# Side-chain choices for a minibinder against zebrafish Ral guanine nucleotide dissociation stimulator-like 1

How does a small protein hold a surface that is part strand and part helix? A strand edge offers backbone hydrogen bonds, nonpolar helical side chains need shelter from water, and nearby charges need solvent or partners. The N-terminal Ras-GEF domain of Ral guanine nucleotide dissociation stimulator-like 1 from Danio rerio poses these problems together.

Target sequence: KIRSIRAGTLERLVETLLTAFGDNDLTYTSIFLSTYRAFASTQSVLELLLDRYGSFEDCEGERSQCQTGESRKAVRKALASILRAWLDQCPEDFQEPPSYPSLHRVLGFLQKAMPGSEPMRRAQSLLEQLR

Starting 87-residue minibinder: GGTRYFLSYAQYPPDKNGNITDLNSGAYIDEDGRLKSMAVVVENGKIIKEFSAEEFGVDPDRQLSDEEIEEIRDEKDDEAYEEYINQ

Backbone model:
Amino acid sequence: KIRSIRAGTLERLVETLLTAFGDNDLTYTSIFLSTYRAFASTQSVLELLLDRYGSFEDCEGERSQCQTGESRKAVRKALASILRAWLDQCPEDFQEPPSYPSLHRVLGFLQKAMPGSEPMRRAQSLLEQLR
Amino acid sequence: GGTRYFLSYAQYPPDKNGNITDLNSGAYIDEDGRLKSMAVVVENGKIIKEFSAEEFGVDPDRQLSDEEIEEIRDEKDDEAYEEYINQ
Repeated sequence: KIRSIRAGTLERLVETLLTAFGDNDLTYTSIFLSTYRAFASTQSVLELLLDRYGSFEDCEGERSQCQTGESRKAVRKALASILRAWLDQCPEDFQEPPSYPSLHRVLGFLQKAMPGSEPMRRAQSLLEQLR
Repeated sequence: GGTRYFLSYAQYPPDKNGNITDLNSGAYIDEDGRLKSMAVVVENGKIIKEFSAEEFGVDPDRQLSDEEIEEIRDEKDDEAYEEYINQ
């Protein structure tokens, strides 16, 4: 039996989704997405995730070719992967009746930030399925 | 500040058919001092079984240490795994 444990505030655990590329990124993402409902709503997690992503984007303005620029590219890829995994593995999290507010929130974000992306197509397909 | 949450991963050895079972769990301590948790069994990247949140009766005046929480979670992970393999 192999075990690992991670502890922190919700904000820290959500931020880790975006910053933990490399050693165990996919494992951590799967653990978080499969268990967070024990302690948080989908809408709360989504808002924290998008807020933390926005913080990484806001530091870019003057130094696009430096280390910060590479970090932004990595964080953008991480967010796309997280949203794709979330929509693929736990689509029911976005099915809050009657209006599906979390699905609409992610669609609005993706249309602006990542139009034509794989998670955008997955989210649109889910919305069409639910109509 | 804020409430501390615990994420856990446990991987159990292969069964007789060679299946490796991962169990993911999450937990927190509520304002009454009760440990609440959820666990899921994952095979081939899919959640195939969920166990509902559980409450552990603790003295409301007592706060659990991180070590105590880890022991309780380990015990609950093993209980969930045993329930899964005995179905």

All structures and binding changes here are computed rather than measured in a laboratory. Each variant is built on the incumbent, the best design so far, and compared with it.

## Y28I/A39I

What happens when Y28I/A39I places isoleucines on the binder's second and third strands? The variant outperforms the start in silico by a wide margin and becomes the incumbent.

Binder Y28 lies against target A38 and F39, whereas I28 keeps only F39. Binder A39 has no steady partner, but I39 reaches target T35 and A38, which binder M38 gives up. Branched nonpolar side chains may fit this helical face more closely, though neither substitution can be credited alone.

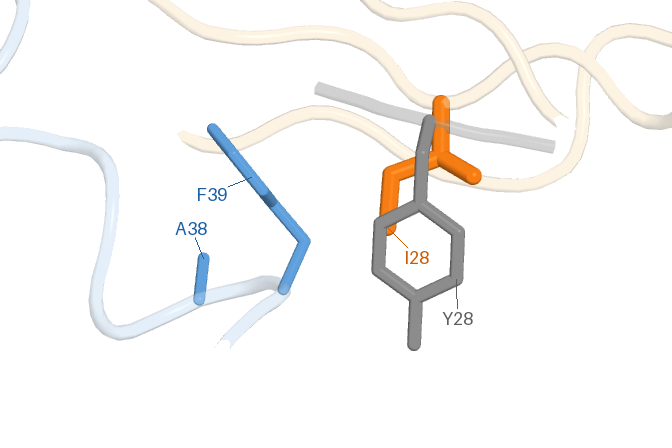
Y28I beside target A38 and F39, with the old side chain gray, the new one orange and target residues blue. Dashes in these pictures mark polar contacts in a single prediction; the discussion ignores those that don't recur across predictions.

## Q11E

Does a negative charge from Q11E suit the first strand? The calculation disfavors it, and Q11 stays.

Either residue forms a backbone hydrogen bond with target I2. Binder D74 gains a backbone hydrogen bond to target K1, and binder D77 a salt bridge with target R3, so the contacts do not explain the decline.

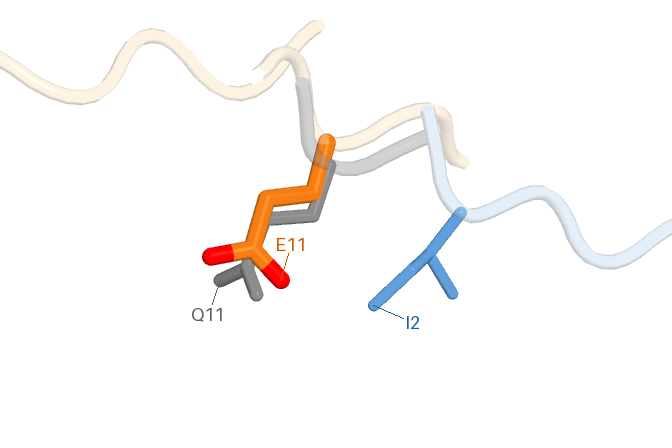
Q11E with target I2.

## S8H/Y12E

How does the same strand respond to S8H/Y12E? This variant ranks far worse and is set aside.

In the incumbent, S8 touches target I5, while Y12 rests against target K1 and hydrogen-bonds to it. The variant cannot be placed reliably on the target, leaving its contacts and each substitution's share of the damage unknown.

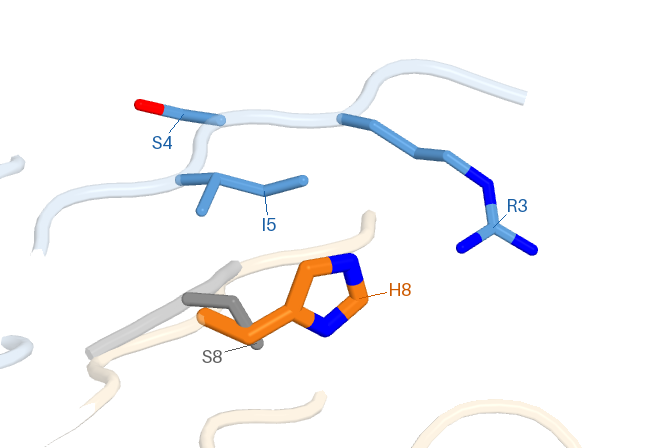
S8H near target R3, S4 and I5.

## Y5V

What follows when Y5V trades a first-strand ring for a short branch? The substitution is expected to reduce affinity, so Y5 remains.

Tyrosine spans target T9, L10, L13 and F39. Valine preserves the backbone hydrogen bond to target G8 but loses T9 and L10. The ring's reach probably matters, and new contacts elsewhere do not compensate.

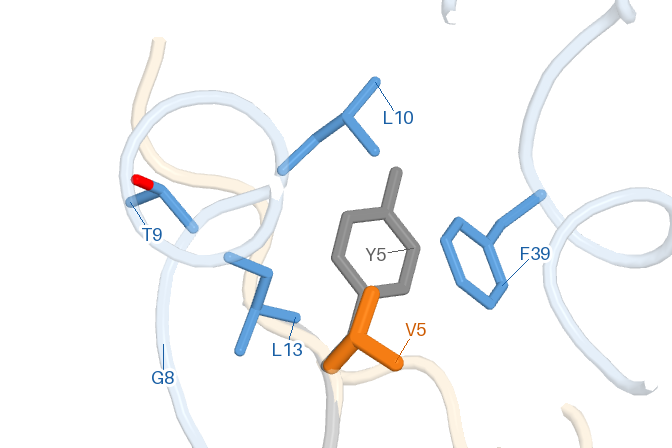
Y5V among target G8, T9, L10, L13 and F39.

## G26A

How much difference does the methyl group of G26A make on the second strand? The calculation strongly favors it, and A26 joins the incumbent.

Glycine only grazes target T35, while alanine settles against both T35 and F39, although binder I28 loses its contact with F39. The methyl plausibly fills a gap at the helical face, and alanine may also make the strand less flexible.

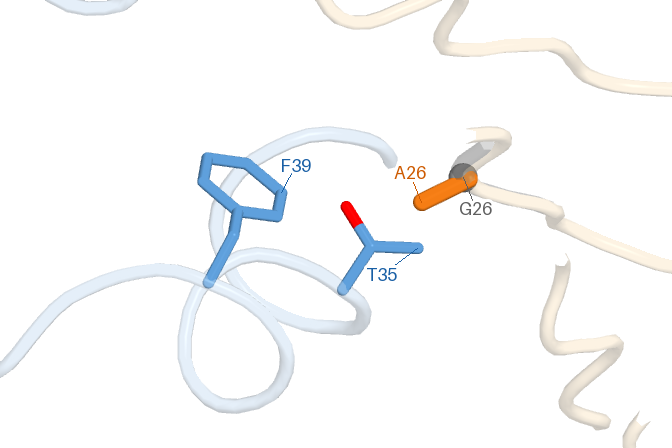
G26A beside target T35 and F39.

## R4N/D78Q

What if R4N/D78Q replaces charges on the first strand and the helix with neutral amides? The pair underperforms in silico and is dropped.

Binder N4 keeps arginine's contact with target G8 and adds a hydrogen bond to the backbone of T9. Binder Q78, however, scarcely reaches target K1, with which D78 forms a salt bridge, and binder R73 now sits near the like charge of target R3. Poorer electrostatics is a reasonable guess, but the substitutions are not separated.

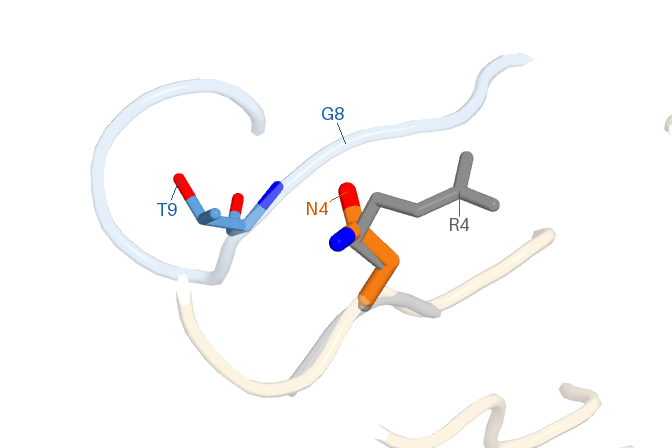
R4N with target G8 and T9.

## F6Y/L7M

How do the first-strand neighbors F6Y/L7M fare together? They are predicted to be damaging, and the incumbent stands.

Either ring at binder position 6 touches target A7. Binder L7 meets target L13, F32 and F39; M7 keeps the backbone bond to target R6 and spreads onto target R6, Y28 and I31, but leaves F39. Wider contact need not mean better fit, although the added hydroxyl could also contribute.

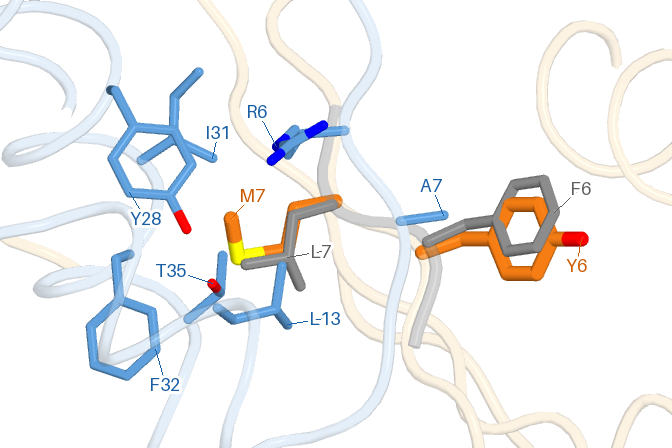
L7M and F6Y amid target R6, A7, L13, Y28, I31, F32 and T35.

## E70F

What does an aromatic ring do on the binder's helix, as in E70F? The ranking hardly moves, and E70 is retained.

Phenylalanine keeps glutamate's contact with target I5 and adds R3, while binder D74 stops resting against that arginine and binder Y12 loses its hydrogen bond to target K1. Gains and losses may simply cancel.

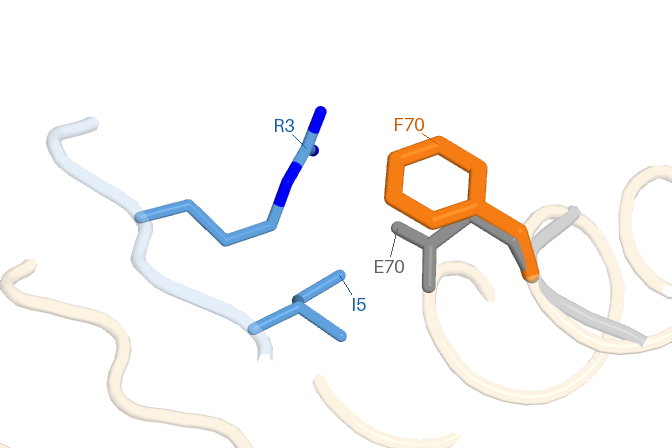
E70F next to target R3 and I5.

## F6M

Does it matter if F6M swaps a first-strand ring for a flexible chain? The substitution is predicted to be tolerated, without any advantage, so F6 stays.

Methionine touches target I5 as well as A7. Binder D74 loses its salt bridge with target R3 at no evident net cost. Position 6 does not appear to require a ring.

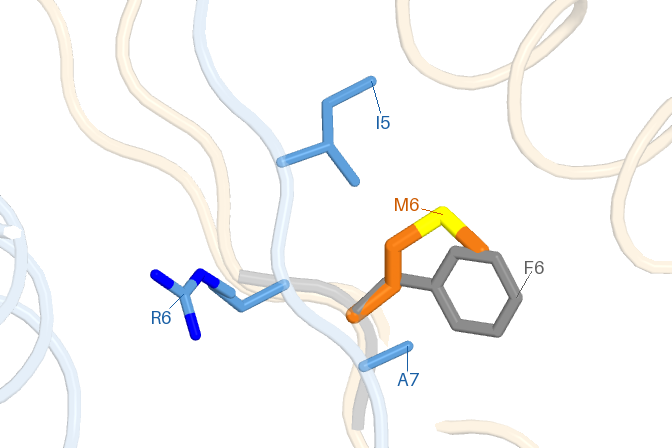
F6M alongside target I5, R6 and A7.

## L7V/D74W

What comes of shrinking a strand residue and enlarging a helix residue through L7V/D74W? The variant ranks about level with the incumbent and is not carried forward.

Valine keeps the backbone bond to target R6 and the contacts with L13 and F39, exchanging F32 for I31. Tryptophan gives up aspartate's salt bridges to target K1 and R3 and lies along R3, S4 and I5. Each change could be harmless, or one could offset the other.

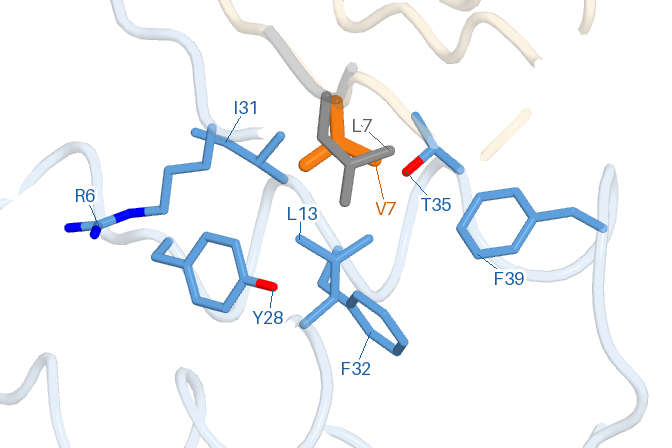
L7V among target R6, L13, Y28, I31, F32, T35 and F39.

## L7M/N24Y

Where does L7M/N24Y, on the first and second strands, leave the design? It is expected to reduce affinity sharply, and neither substitution is kept.

This time M7 retains all of leucine's partners and adds target Y28 and I31. Binder Y24 touches target I31 and S34 but lacks asparagine's hydrogen bond to S34, and binder V41 loses contact with that serine too. A bulky ring may disturb this polar spot, though methionine may share the blame.

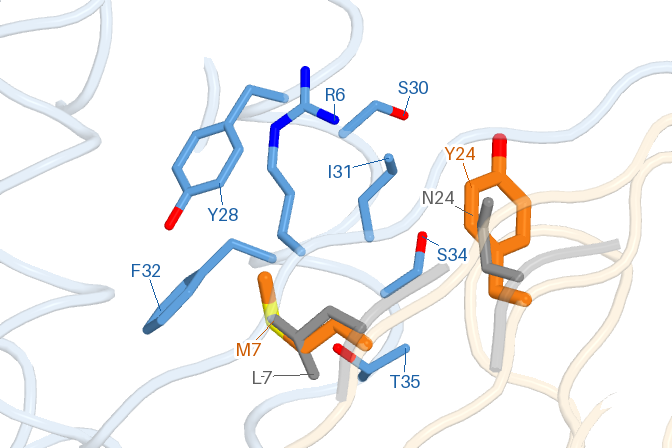
L7M and N24Y with target R6, Y28, S30, I31, F32, S34 and T35.

## F6I

How does the first strand take the branched side chain of F6I? The calculation is essentially indifferent, leaving F6 in place.

Isoleucine meets target A7 just as phenylalanine does, and a new salt bridge between binder E70 and target R3 brings no clear benefit. Together with F6M, this suggests that several nonpolar shapes serve here.

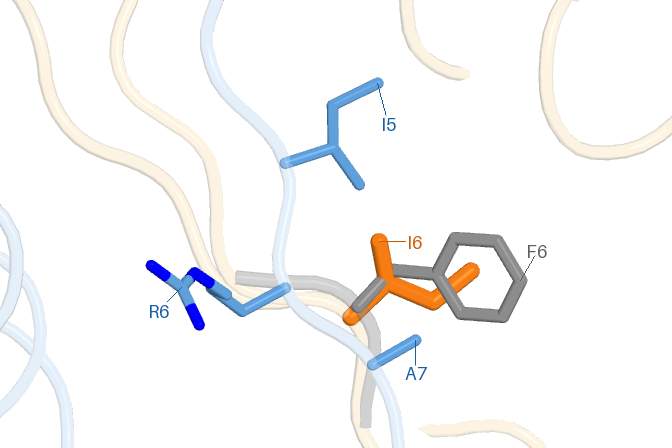
F6I alongside target I5, R6 and A7.

## Y9I

And what of Y9I, farther along that strand? It performs about as well as the incumbent in silico and is not adopted.

Isoleucine preserves the backbone bond to target S4 and the contact with I31, and also leans on S4. Tyrosine's ring and hydroxyl therefore seem dispensable at this position.

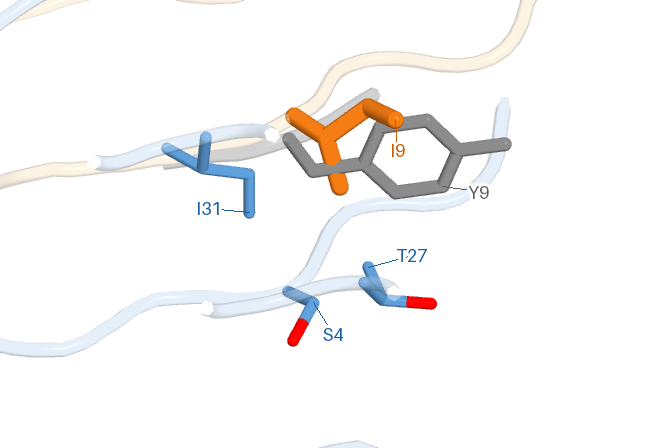
Y9I near target S4, T27 and I31.

## R4L/L7W

What happens when R4L/L7W brings leucine and tryptophan into the first strand? The pair is heavily disfavored by the calculation and discarded.

In the incumbent, R4 touches target G8, and L7 nestles among target L13, F32 and F39. No trustworthy arrangement emerges for the variant. Tryptophan may be too large for that space, but no contacts confirm this, and R4L cannot be excluded.

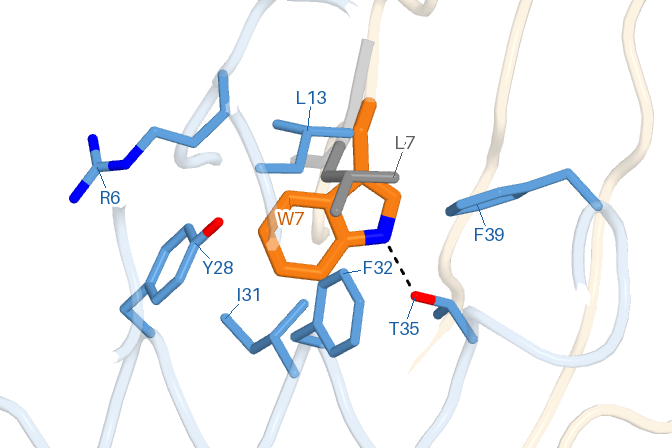
L7W amid target R6, L13, Y28, I31, F32, T35 and F39.

## T3P/R73I

What is the effect of T3P/R73I, in the binder's opening loop and its helix? The variant ranks slightly better and becomes the incumbent.

Both positions are peripheral. Binder T3 skims target G8, T9 and L10, and P3 only T9; binder R73 brushes target I5, and I73 brushes R3. Binder I28 regains target F39, while Y12 loses its hydrogen bond to target K1. A stiffer loop or less positive charge near target R3 might help, but the contacts give no clear explanation.

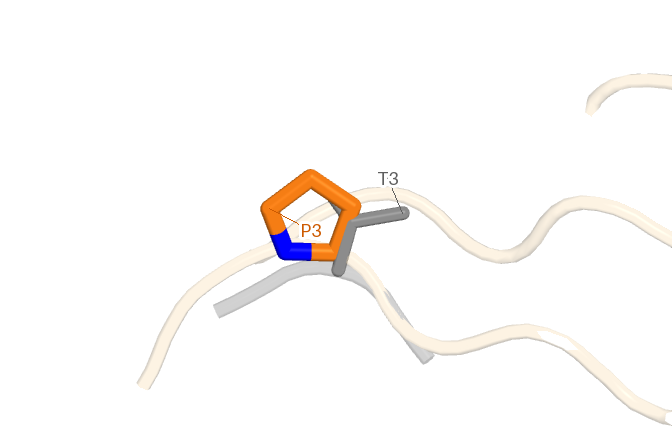
T3P, with no target residue close enough to be drawn.

## What this target asks of a binder

The best design overall carries T3P/G26A/Y28I/A39I/R73I. It ranks far better than the start, and its interface is predicted with confidence.

Final sequence: GGPRYFLSYAQYPPDKNGNITDLNSAAIIDEDGRLKSMIVVVENGKIIKEFSAEEFGVDPDRQLSDEEIEEIIDEKDDEAYEEYINQ

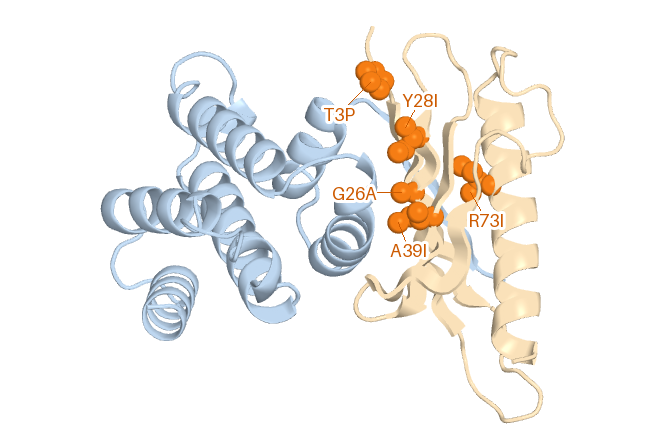
The final complex, with the target pale blue, the binder pale orange and side chains that differ from the start as orange spheres.

The predictions favor a binder strand whose positions 5, 7, 9 and 11 pair through the backbone with target G8, R6, S4 and I2. Beside it, they favor close nonpolar cover of the target's helices: a far-reaching tyrosine at 5, a moderate aliphatic residue such as leucine at 7, alanine rather than glycine at 26, and isoleucines at 28 and 39, assessed only together. Positions 6 and 9 accept other nonpolar shapes.

Around this core, the favored design keeps binder N24 hydrogen-bonded to target S34, and sets binder D74, D77 and D78 against target K1 and R3, although D74 appears replaceable in at least one combination. The predictions argue against valine at 5 and glutamate at 11. Less certainly, because these changes come in pairs, they also discourage methionine or tryptophan at 7, a bulky ring at 24, S8H/Y12E, and removing the charges at 4 and 78.